Mutating a minibinder against a helix-turn-helix regulator

The target is a helix-turn-helix transcriptional regulator from Hamadaea, or possibly one domain of it: MAHDDCYGFVSDCRIRAVTELLSHTWDPVVLIALRPGPQRRSTLITAIGDISDKALTESLRRLTDRGLVTRTSESTARNVEYRLTPVGASLVQGPLATIGQWAMDHGDELLEPAAA

The starting binder has 75 residues: DDEEEKELLKELKKYGSLMLRALFAWAIVAKEMGNKEELREGIEELSRYAEKTKSEKLREIAKRQIEYVKRVLAQ

Backbone model:
Amino acid sequence: MAHDDCYGFVSDCRIRAVTELLSHTWDPVVLIALRPGPQRRSTLITAIGDISDKALTESLRRLTDRGLVTRTSESTARNVEYRLTPVGASLVQGPLATIGQWAMDHGDELLEPAAA
Amino acid sequence: DDEEEKELLKELKKYGSLMLRALFAWAIVAKEMGNKEELREGIEELSRYAEKTKSEKLREIAKRQIEYVKRVLAQ
């Protein structure tokens, strides 16, 4: 993988990790849906709507592998919930919220063709 | 209640706004948890979306979502 890019351009590897995360259609949506607290998979599917079981499974796997989401185990397997880790919550409440606000303010400008 | 929620989600599919979908999902999850503080936060963000979007259609959808969530918050 881009090991030399990481150590030669330290910010490049860290920036790429964030931008790659945001490139997945559903990952930001799942992160935001988890902001209020721990949720079962079935609640996430219902609340997000139009997300397939497969898409949610892959999103949760990626977010968990990256340490942004964690599974909370109860005494029964039926009560498995997902929640933001502290790093995940920081991402949602900080940079993701800021990007969202910026997109609300300027997103239409990006979607319009440049004059000239 | 559940039918109104389903209709609002169905409109999001038709118009395809991932940002609005994420904000409404936030509010729905807060409702399911009975978390009034997060419901108020979700209403605030939905309101900001409605104020900022230049799409009249998405603004109208967001406003209906806000009205729904406010009714949930009240009772």

The binder's second helix lies against a largely nonpolar target surface that includes Val29, Ile32, Pro36, Ala47 and Ile48. Its third helix reaches target Arg35, Met104 and Asp105, and its first meets target Asp50. All structures and binding effects here are computed, not measured. Each step mutates the baseline, the best binder so far.

Step 1. What does Trp26Met do in the binder's second helix? Prediction: It is expected to enhance affinity. Methionine rests against target Ile32, Arg35 and Pro36, just as tryptophan does, so the partners alone do not explain the gain. A slimmer, flexible side chain may fit among them more easily. Met26 enters the baseline.

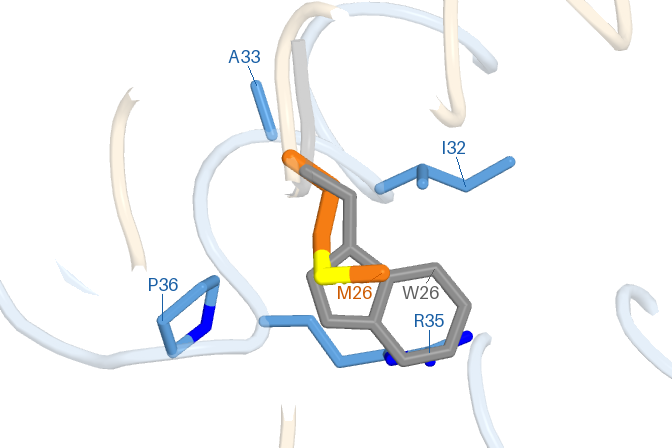
Trp26Met, with the old side chain in gray, the new one in orange, and target Ile32, Ala33, Arg35 and Pro36 in blue. Dashes in these pictures mark polar contacts in a single prediction; the text goes by what most predictions agree on, which may be fewer bonds.

Step 2. How do Met26Ile and Val29Asn fare together? Prediction: Predicted binding is far weaker, and the baseline stays. The variant cannot be placed reliably, so its contacts are unknown. In the baseline, both second-helix residues touch target Pro36. Branching at position 26 or a polar amide at 29 could disturb that fit.

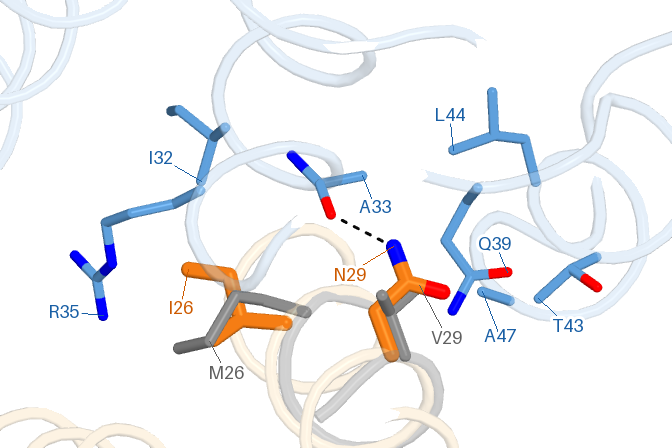
Met26Ile and Val29Asn near target Ile32, Ala33, Arg35 and Gln39.

Step 3. What about Ile28Met in the second helix with Glu38Gln in the third? Prediction: The pair is expected to hurt binding and is dropped. Binder residue 28 still meets target Ala47. The neutral glutamine keeps touching target Pro36 but loses the salt bridge to target Arg35, which pairs with binder Glu41 instead. These contacts single out neither mutation.

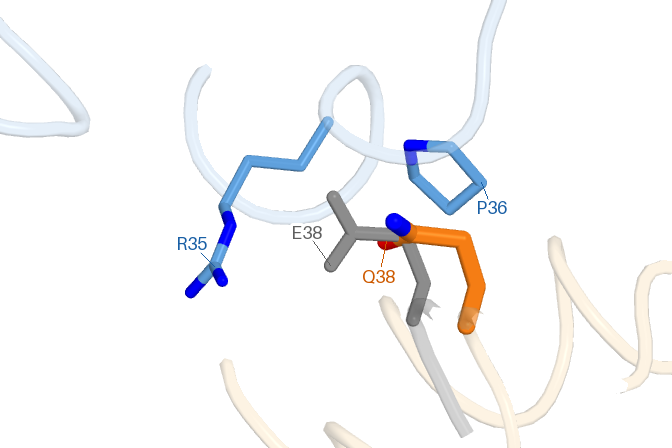
Glu38Gln beside target Arg35 and Pro36.

Step 4. What is the effect of Ile28Leu? Prediction: Expected affinity is about the same. Both side chains lean on target Ala47, suggesting that either nonpolar shape serves here. The baseline keeps isoleucine.

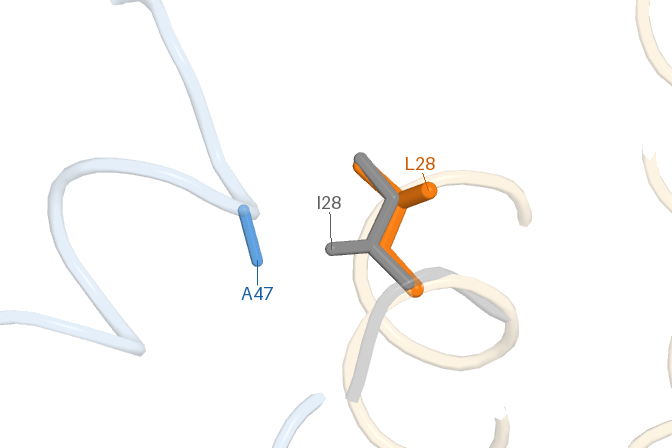
Ile28Leu beside target Ala47.

Step 5. What follows from Leu18Gln and Val29Thr, both in the second helix? Prediction: This variant is expected to be a stronger binder. Leucine's packing against target Thr25 and Val29 gives way to a hydrogen bond from glutamine to the Thr25 backbone. The binder's valine touches target Pro36 and Gln39, whereas threonine touches target Ala33 and Gln39 and hydrogen-bonds to the Ala33 backbone. These polar groups probably suit the site because each finds a backbone partner, though their contributions cannot be separated. Both are carried forward.

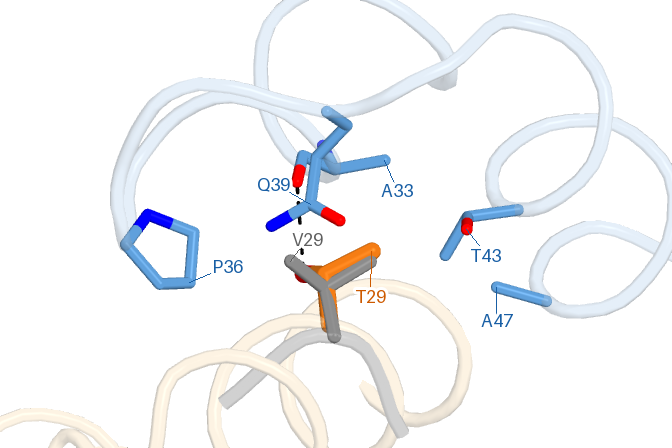
Val29Thr among target Ala33, Pro36, Gln39 and Thr43.

Step 6. How does the binder respond to Ala22Lys with Glu38Ile? Prediction: It is predicted to bind much worse, and neither mutation is kept. No dependable bound structure emerges. Binder Ala22, in the second helix, sits against target Val29 and Ile32, where a long, charged lysine may fit poorly. Isoleucine also cannot form glutamate's salt bridge with target Arg35, so the cause is not isolated.

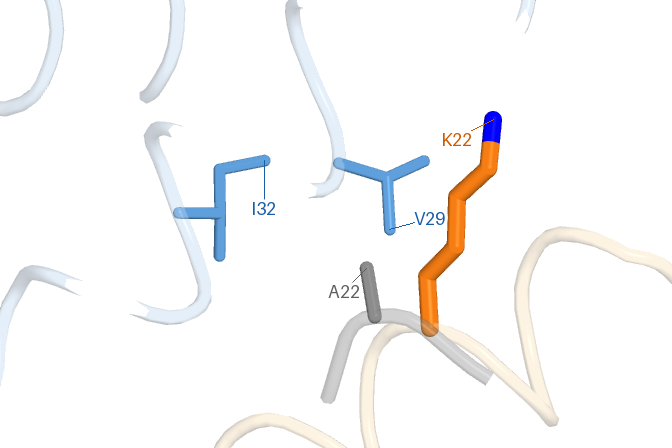
Ala22Lys beside target Val29 and Ile32.

Step 7. What happens with Thr29Asp and Tyr49Phe? Prediction: They are expected to reduce affinity sharply and are discarded. The variant's position on the target is uncertain. Aspartate would put a negative charge where threonine bonds to the backbone of target Ala33, and it normally cannot donate a hydrogen bond. In the third helix, phenylalanine removes only the hydroxyl from a residue touching target Met104.

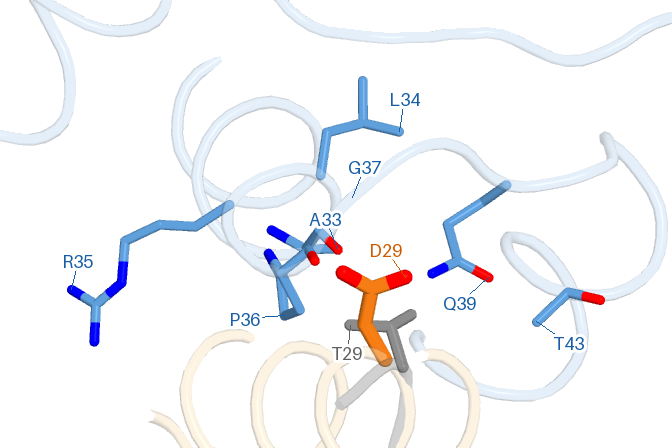
Thr29Asp, overlaid on the baseline's pose, near target Ala33, Pro36 and Gln39.

Step 8. What does Ala25Phe do midway along the second helix? Prediction: Predicted binding is much weaker, so alanine stays. Binder Ala25 nestles against target Ala47 and Ile48. The variant yields no trustworthy complex, most plausibly because an aromatic ring has no room where the proteins approach so closely.

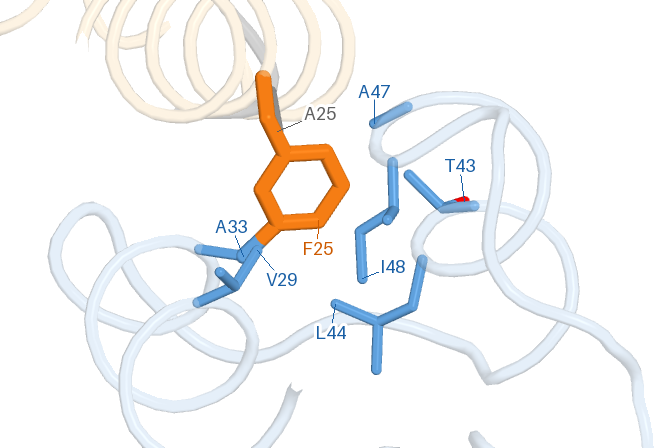
Ala25Phe among target Val29, Leu44, Ala47 and Ile48.

Step 9. And if Ala25Phe comes with Ile28Asp? Prediction: This is expected to be a far weaker binder too, and the baseline stands. Its new contacts cannot be established. Aspartate replaces a nonpolar neighbor of target Ala47 with a charge, but phenylalanine alone could account for the result.

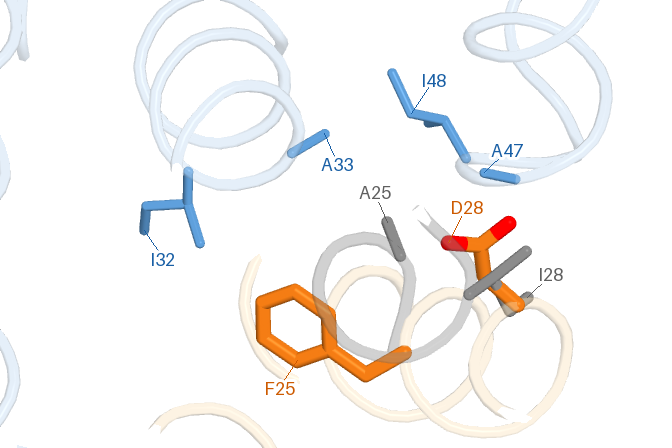
Ala25Phe and Ile28Asp, overlaid on the baseline's pose, near target Ala47 and Ile48.

Step 10. How does Leu23Met fare in the second helix? Prediction: Predicted binding is essentially unchanged. Leucine only grazes target Met104, while methionine settles against it. The closer contact apparently adds little, and the mutation is not adopted.

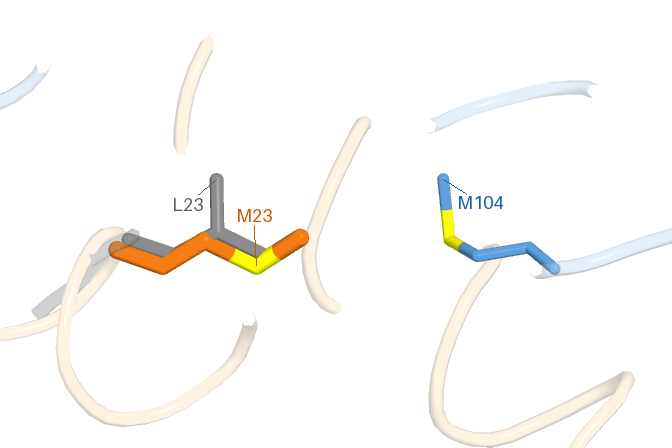
Leu23Met beside target Met104.

Step 11. What comes of Arg48Trp and Tyr49Glu in the third helix? Prediction: They are expected to hurt binding severely and are set aside. Both original residues touch target Met104, and the arginine also meets target Gln101 and forms a salt bridge with target Asp105. The variant has no reliable placement, but removing a positive charge and adding a negative one near that aspartate is plausibly unfavorable.

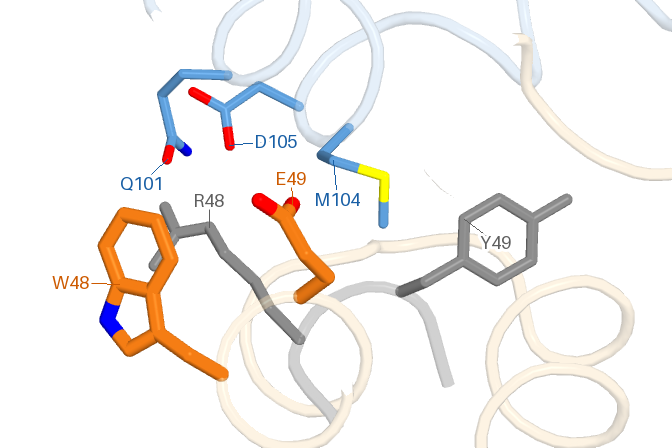
Arg48Trp and Tyr49Glu near target Gln101, Met104 and Asp105.

Step 12. What about Lys52Met, further along that helix? Prediction: It is expected to neither help nor hurt. Methionine keeps the contact with target Met104 and replaces the salt bridge to target Asp105 with simple packing, so this charge pair seems dispensable. The baseline retains lysine.

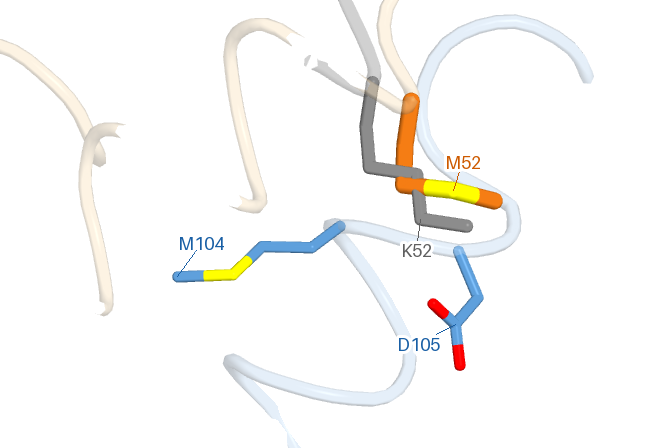
Lys52Met beside target Met104 and Asp105.

Step 13. What do Lys13Tyr in the first helix and Ala30Gln in the second do? Prediction: The variant is predicted to bind far worse and is not kept. How it would sit is unclear. Tyrosine cannot reproduce lysine's salt bridge with target Asp50, and glutamine may be too large where alanine meets target Pro36. Either or both could be responsible.

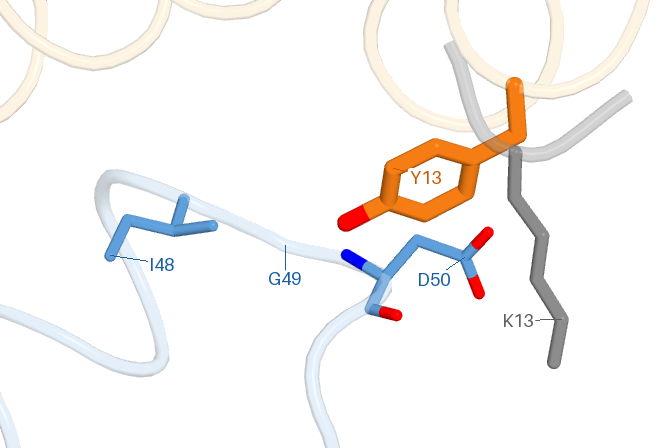
Lys13Tyr near target Ile48, Gly49 and Asp50.

Step 14. How do Glu32Val and Met33Arg fare at the end of the second helix? Prediction: Predicted binding is stronger, and both join the baseline. Valine preserves glutamate's contact with target Thr43. Arginine gives up methionine's contact with target Pro36 but still lies along the loop from Gly37 to Gln39, adding a hydrogen bond to the backbone of target Pro38 and a salt bridge to target Glu81. Those bonds offer a plausible explanation, although valine may contribute too.

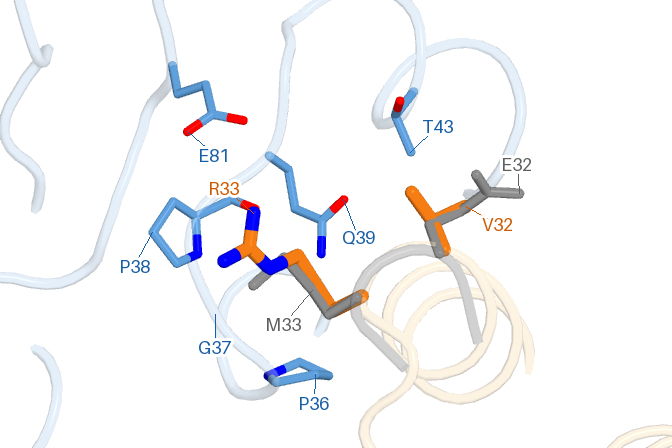
Glu32Val and Met33Arg near target Pro38, Gln39, Thr43 and Glu81.

Step 15. What is the effect of Glu38Ala with Tyr49Phe? Prediction: The variant is predicted to bind about as well as the baseline, which stays. Alanine still touches target Pro36 but loses target Arg35, while phenylalanine remains against target Met104. Binder Arg21 gains contacts with target Trp26 and Ile48, which may compensate. The lost salt bridge and hydroxyl both appear nonessential, pointing toward Ala22Lys and Thr29Asp as the likelier problems in steps 6 and 7.

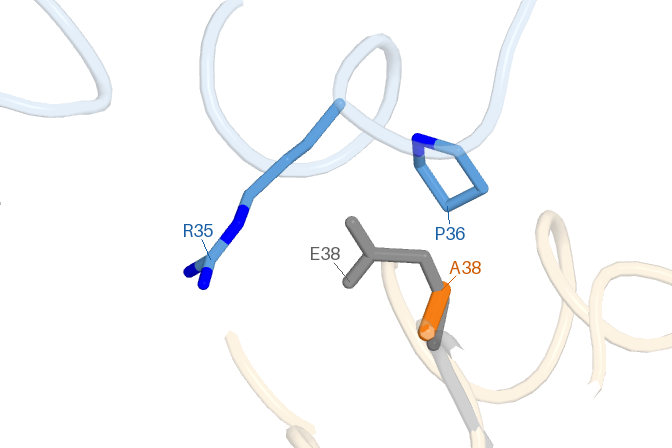
Glu38Ala beside target Arg35 and Pro36.

Step 16. What does Thr29Ser do? Prediction: It is expected to reduce affinity, so threonine stays. Serine retains the hydrogen bond to the backbone of target Ala33, adds one to target Gln39 and touches target Pro36, but it no longer packs against Ala33. Threonine's methyl group may be worth more here than the extra bond.

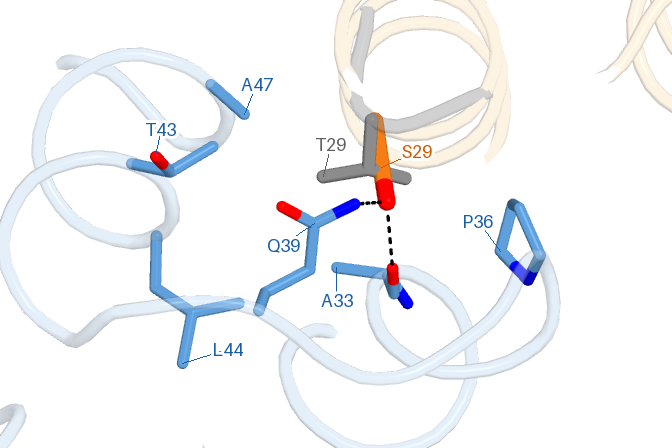
Thr29Ser among target Ala33, Pro36, Gln39 and Thr43.

The best design overall carries Leu18Gln, Trp26Met, Val29Thr, Glu32Val and Met33Arg, and is predicted to bind far better than the starting binder: DDEEEKELLKELKKYGSQMLRALFAMAITAKVRGNKEELREGIEELSRYAEKTKSEKLREIAKRQIEYVKRVLAQ

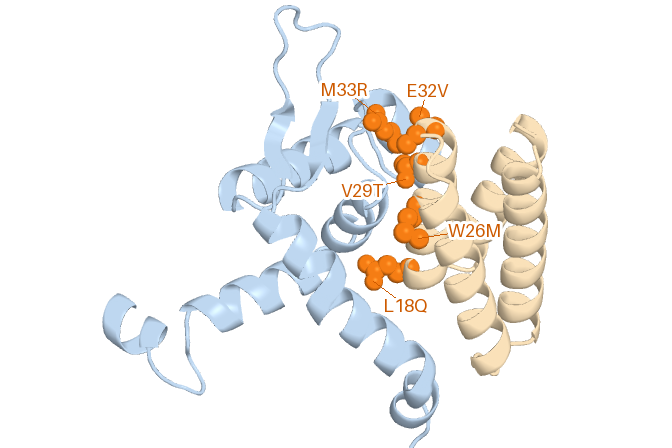
The whole final complex, with the target in pale blue, the binder in pale orange and the side chains that differ from the start as orange spheres.

For this target, the predictions favor a closely fitted second helix. That means small residues at binder positions 22, 25 and 30, with the clearest evidence at 25, a flexible methionine at 26, and isoleucine or leucine at 28. They also favor polar groups that reach the target's backbone: binder Gln18, Thr29 with both its hydroxyl and its methyl, and Arg33, which also pairs with target Glu81. Support for Gln18, Val32 and Arg33 comes only from paired mutations.

On the third helix, the predictions favor keeping binder Arg48 and an aromatic residue at 49 against target Met104, while the salt bridges from binder positions 38 and 52 appear optional. They argue against bulk at binder position 25 and serine at 29 and, less directly, against lysine at 22 or a negative charge at 29 or 49.